The starting design was a nanobody (VHH) of 114 residues, modelled against actin-related protein 2/3 complex subunit 5 from the Closterium peracerosum-strigosum-littorale complex. Every structure and outcome described here is a computational prediction, and none was measured.

Target sequence: MAEEEELAMGSDDEADAESPEEILGKIQDRSQRVNHFLSEGRVPEALKAAVSDPPIATRDQTCKDANWAVVQRALEAVEDVDGAIAGLKSEGCDTLMRYLYRALRTGEAALCARALRVHEKLTEKAGLGCIMRVMADRKHTV

Starting nanobody: QVQLVESGGGLVQAGGSLRLSCAASGSISSNDLTGWYRQAPGKQRELVAAILLDGIAAYADSVKGRFTLSRDNAKNTVYLQMNSLKPEDTAVYYCNVGTDRSYWGQGTQVTVSS

Residues are numbered sequentially along each chain, not by an antibody scheme. The binder sat against two helical stretches of the target. On the first, its L33, L47 and A50 met target L24, L33 and L53 met Q28, and Y37 and W104 rested on E21. On the second, binder I56 lay against target A69 and A58 against D65 and A66, while the backbone of A60 hydrogen-bonded to T62 and K64 formed a salt bridge with D65. This design was the first running best.

## Candidate 1: D54P + N96S

Binder D54, in CDR2, grazed target N35, and N96, in CDR3, grazed target E21. Predicted binding under D54P + N96S was severely impaired.

The variant had no reliable pose, and the mutations were discarded. Proline restricts the backbone and may have distorted CDR2, but the two effects could not be separated.

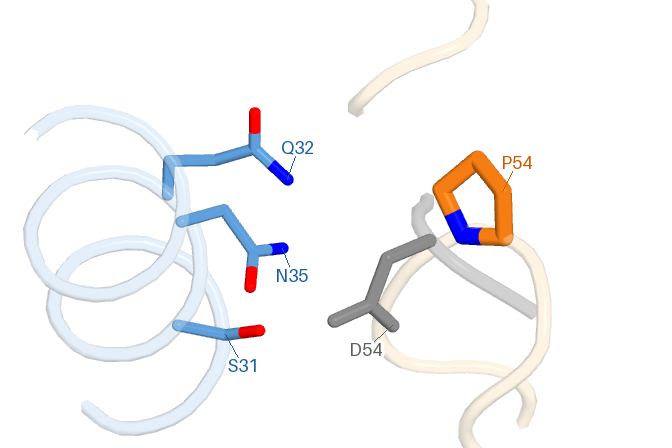
D54P near target S31, Q32 and N35, with the variant laid onto the earlier pose; in the close-ups, old side chains are gray, new ones orange and target residues blue. Only one of the repeated predictions is pictured each time, with dashes for its possible hydrogen bonds; a bond that most other predictions lack is treated as absent in the text.

## Candidate 2: Y59F + R101L

Binder Y59, in CDR2, lay at the fringe of target T62 and D65, and R101, in CDR3, brushed target E21. The Y59F + R101L variant was predicted to lose much of its affinity.

No dependable placement emerged, so the starting design stayed. Removing a hydroxyl and a positive charge beside acidic target residues may have been costly, though either mutation could have been responsible.

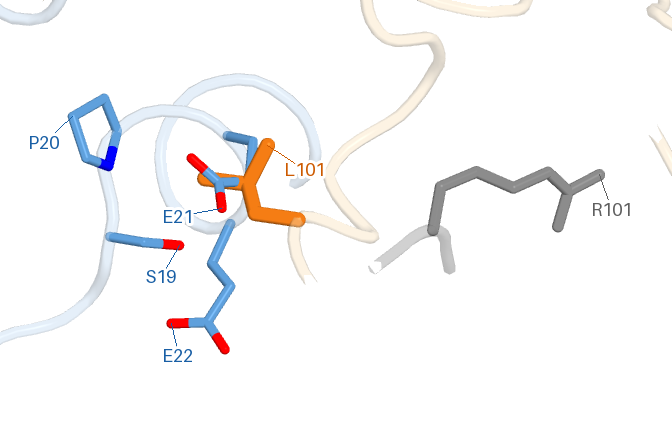
R101L beside target S19, P20, E21 and E22, with the variant superimposed on the earlier pose.

## Candidate 3: L53F

Binder L53, in CDR2, packed against target Q28 and Q32 and made a backbone hydrogen bond to Q28. With L53F, the binder was computed to bind more strongly, and it became the running best.

F53 kept only the contact with Q32. Binder L33 traded its packing on target L24 and Q28 for a backbone hydrogen bond to Q28, and binder T34 came to rest on L24. The gain may therefore have come from a reseating of the loops more than from the ring itself.

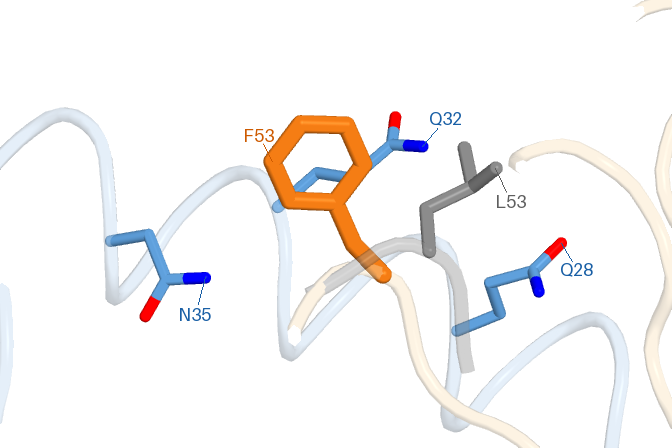
L53F with target Q28, Q32 and N35.

## Candidate 4: A57I

Binder A57, in CDR2, had no lasting contact with the target. Modelled binding under A57I was greatly weakened.

The complex could not be placed with confidence, and the mutation was dropped. No lost contact explained this, although a bulky, branched side chain might have disturbed the loop's shape.

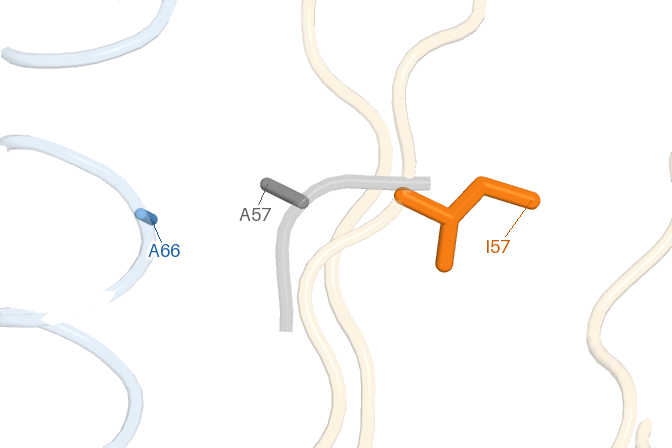
A57I near target A66.

## Candidate 5: D54E

Binder D54 now lightly touched target N35 and R73. The D54E variant was expected to suffer a large loss of affinity.

It found no convincing pose and was set aside. Glutamate keeps the charge and adds just one methylene, so charge alone was evidently not enough. The short aspartate may have supported the CDR2 turn, which would also fit the result with proline.

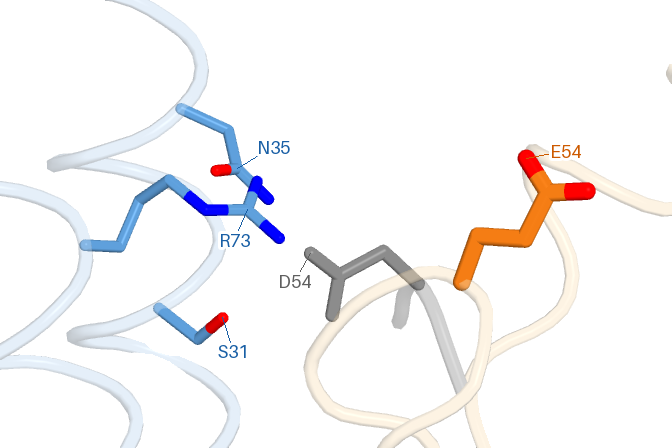
D54E with target S31, N35 and R73.

## Candidate 6: T34I

Binder T34, in CDR1, packed against target L24. The binder carrying T34I was predicted to bind far more weakly than the running best.

Its pose was uncertain, and threonine was retained. Isoleucine might seem a natural partner for leucine, but the space may have been too tight, or the threonine hydroxyl may have had a structural role.

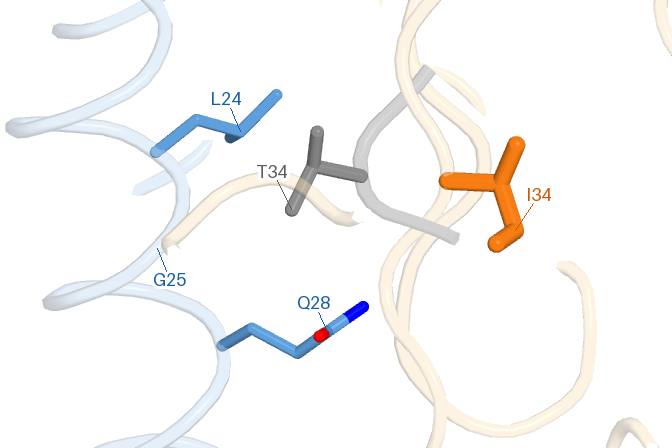
T34I beside target L24, G25 and Q28, with the variant laid onto the earlier pose.

## Candidate 7: A58I + R101P

Binder A58, in CDR2, lay against target D65 and A66. In the running best, R101 packed along target E21, E22 and G25, hydrogen-bonded to the G25 backbone and formed a salt bridge with D29. Computed binding under A58I + R101P fell sharply.

Without a trustworthy pose, the pair was rejected. Proline could replace none of the arginine's polar contacts, and isoleucine may have crowded the second helix, so each was a plausible cause.

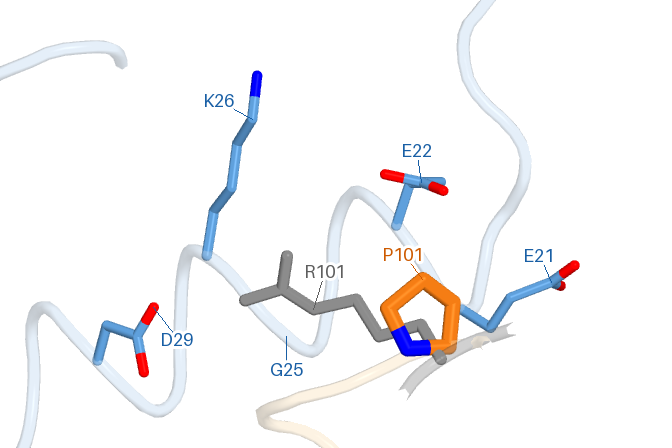
R101P with target E21, E22, G25, K26 and D29, the variant overlaid on the earlier pose.

## Candidate 8: G98H

Binder G98, in CDR3, skimmed target G25 and Q28. The G98H variant was predicted to lose a great deal of affinity.

No well-defined complex resulted, and glycine stayed. Glycine allows close approach and unusual backbone angles, and a histidine ring may have denied CDR3 either one at this site.

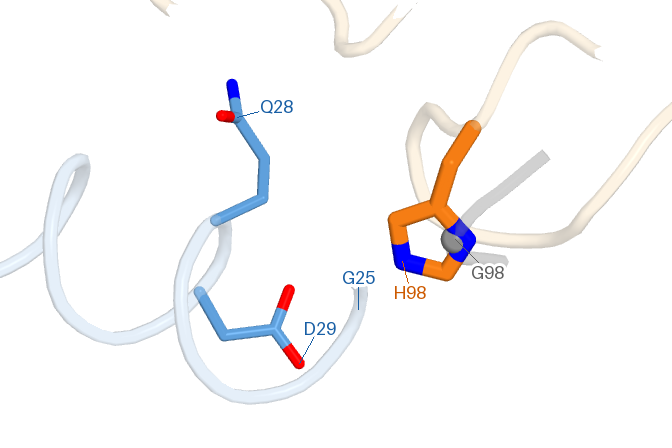
G98H near target G25, Q28 and D29.

## Candidate 9: A58H

Binder A58, resting on target D65 and A66, was this time mutated alone. With A58H, the binder was modelled as binding much more weakly than the running best.

It had no reliable pose and was not kept. Together with the earlier isoleucine variant, this suggested that the helix lay too close for a large side chain.

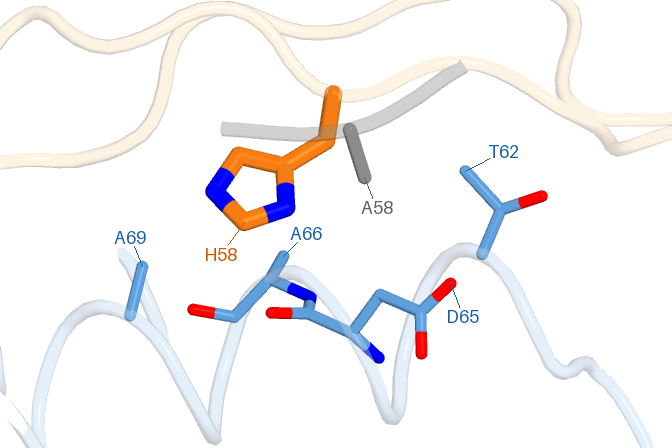
A58H facing target T62, D65, A66 and A69, with the variant placed on the earlier pose.

## Candidate 10: L52F + R101M

Binder L52, in CDR2, loosely touched target L24, I27, Q28, S31, A66 and V70, between the two helices. R101 held its contacts from target E21 to D29, including the salt bridge. Predicted binding under L52F + R101M was badly impaired.

The placement was again unreliable, and both mutations were dropped. Phenylalanine may have overfilled the groove, while methionine removed a charge facing an acidic patch. Neither effect was isolated.

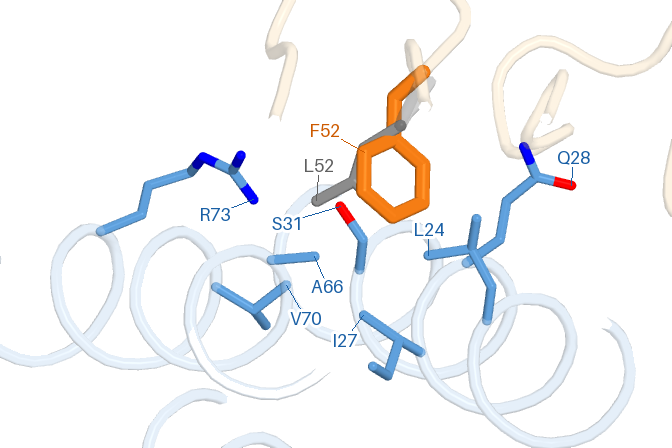
L52F among target L24, I27, Q28, S31, A66, V70 and R73, with the variant laid onto the earlier pose.

## Candidate 11: L52V + F53D

Binder L52 sat loosely in that same groove, and F53 lay on target Q32. The L52V + F53D variant was predicted to gain affinity, and it became the running best.

V52 packed against target I27 and A66. D53 hydrogen-bonded to target S31 and N35 and formed a salt bridge with R73, linking both helices. Elsewhere, binder L47 gained contact with target P20 as Y37 lost it, R101 stopped packing on G25, and binder D61 came near the like-charged target D65. A snugger fit in the groove and a polar network at its rim probably outweighed these costs, though the credit could not be divided.

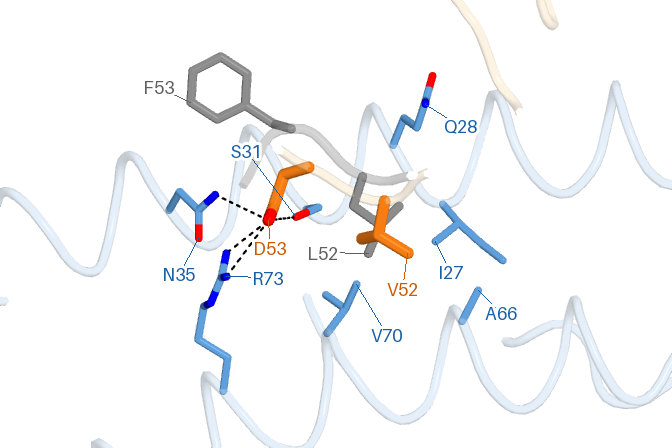
L52V + F53D with target I27, Q28, S31, N35, A66, V70 and R73.

## Candidate 12: I28V + D53N

Binder I28, in CDR1, made no steady target contact, whereas D53 engaged target S31, N35 and R73. With I28V + D53N, the binder was computed to bind more weakly than the running best, which remained in place.

V28 also stayed clear of the target. N53 kept the hydrogen bond to S31 but lost N35 and the salt bridge with R73. The missing negative charge was the likelier cause, although D53N was not tested alone.

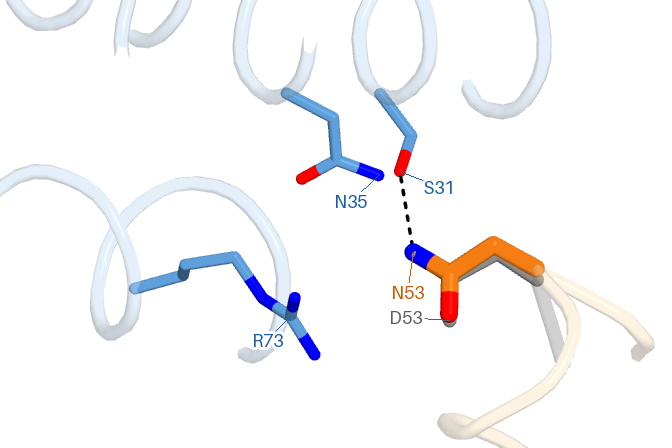
D53N with target S31, N35 and R73.

## Candidate 13: G98R

Binder G98 now just reached target E21 and G25. Modelled binding under G98R was drastically reduced.

No credible pose was found, and the mutation was discarded. Arginine might have complemented the acidic surface, but as with histidine, this site seemed unable to accommodate a large side chain there.

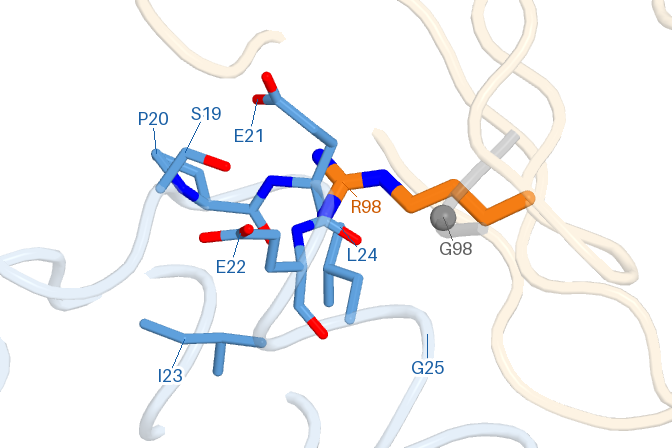
G98R beside target S19 through G25, with the variant superimposed on the earlier pose.

## Candidate 14: I28V + G55D

Neither binder I28 nor G55, in CDR2, had a persistent target contact. The I28V + G55D variant was expected to gain affinity, and it took over as the running best.

V28 still made no contact, while D55 lightly touched target R73. Another carboxylate near that arginine may have added electrostatic attraction, but so faint a contact explained little, and an indirect effect of I28V could not be excluded.

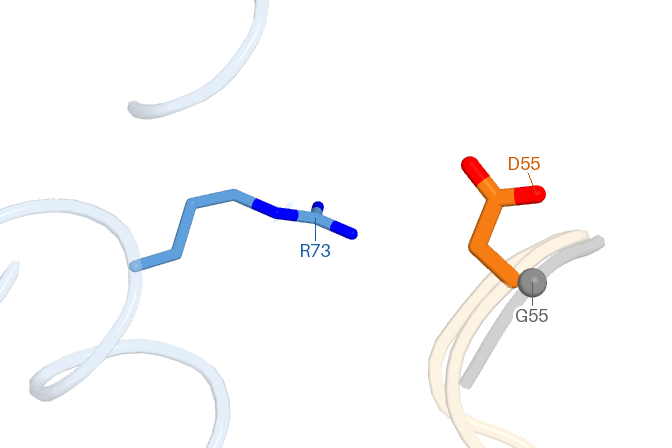
G55D near target R73, with the old binder laid onto the new pose.

## Candidate 15: D53N + G98R

Binder D53 was bonded to target S31, N35 and R73, and G98 grazed target E21 and G25. With D53N + G98R, the binder was predicted to bind about as strongly as the running best, which it did not replace.

The pose, however, was different. N53 packed on target M135 and hydrogen-bonded to its backbone, while its own backbone bonded to R138. Binder R98 packed on target L116 and hydrogen-bonded to that residue's backbone and to H119. The similar outcome thus described another interface, and gave no evidence that the original site tolerated these mutations.

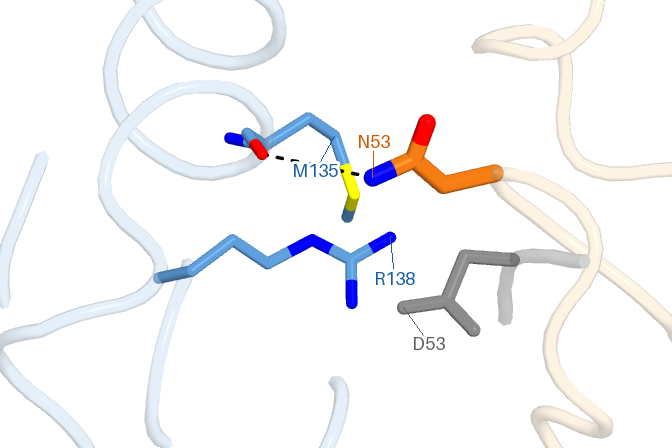
D53N with target M135 and R138, the old binder laid onto the new pose.

## Candidate 16: I51T

Binder I51, in CDR2, made a backbone hydrogen bond to target Q28. Predicted binding under I51T was impaired, and isoleucine was kept.

T51 preserved that bond, and binder Y37 even gained packing on target P20, so the contacts did not explain the loss. The smaller, more polar threonine may have supported CDR2 less well from within.

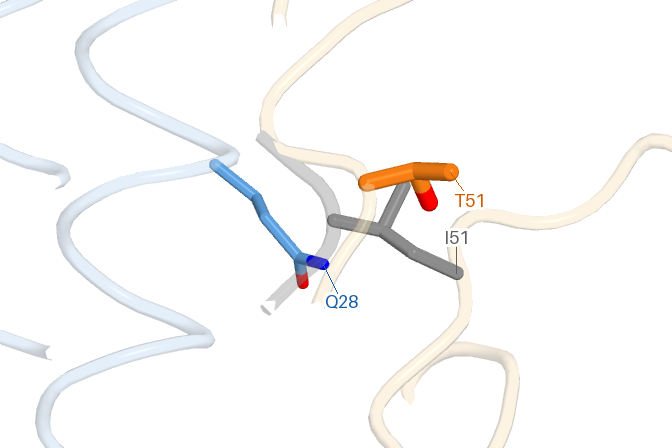
I51T beside target Q28.

## The final design

The best design overall was candidate 14, which differed from the start by I28V + L52V + L53D + G55D. It was predicted to bind far better than the starting design, with a confidently modelled interface.

Final nanobody: QVQLVESGGGLVQAGGSLRLSCAASGSVSSNDLTGWYRQAPGKQRELVAAIVDDDIAAYADSVKGRFTLSRDNAKNTVYLQMNSLKPEDTAVYYCNVGTDRSYWGQGTQVTVSS

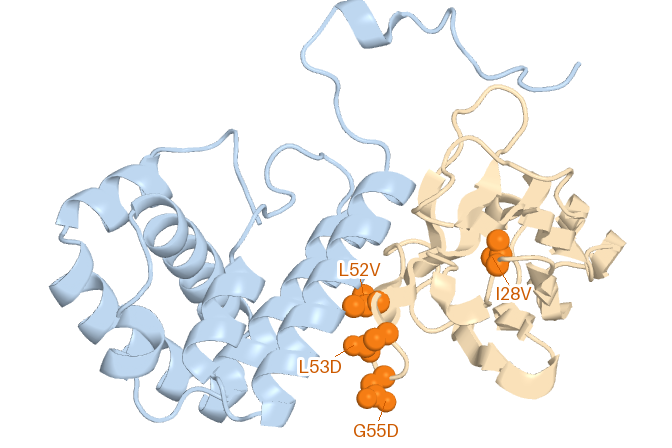
The whole final complex, with the target pale blue, the binder pale orange and side chains that differ from the start as orange spheres.

## What this target wants

The predictions favored a binder whose CDR2 spanned both helices. This meant a compact hydrophobic residue at binder position 52, against target I27 and A66, and an aspartate at 53 to join target S31, N35 and R73. Binder I56 added packing on target A69 and R73. Aspartate at 55 was compatible with this arrangement, though its own contribution was uncertain.

Around that centre, binder T34, L47 and A50 covered target L24, Y37 and W104 rested on E21, and the backbones of L33, I51 and A60 bonded to target Q28 or T62. Positive side chains suited the acidic edges, with binder K64 paired to target D65 and R101 to E22, although R101 was never mutated alone.

At this site, the predictions argued against larger side chains at binder positions 34, 57, 58 and 98, against lengthening D54, and against a polar threonine at 51. More tentatively, since the mutations came in pairs, they disfavored an aromatic ring at 52 and the loss of charge at 53 or 101.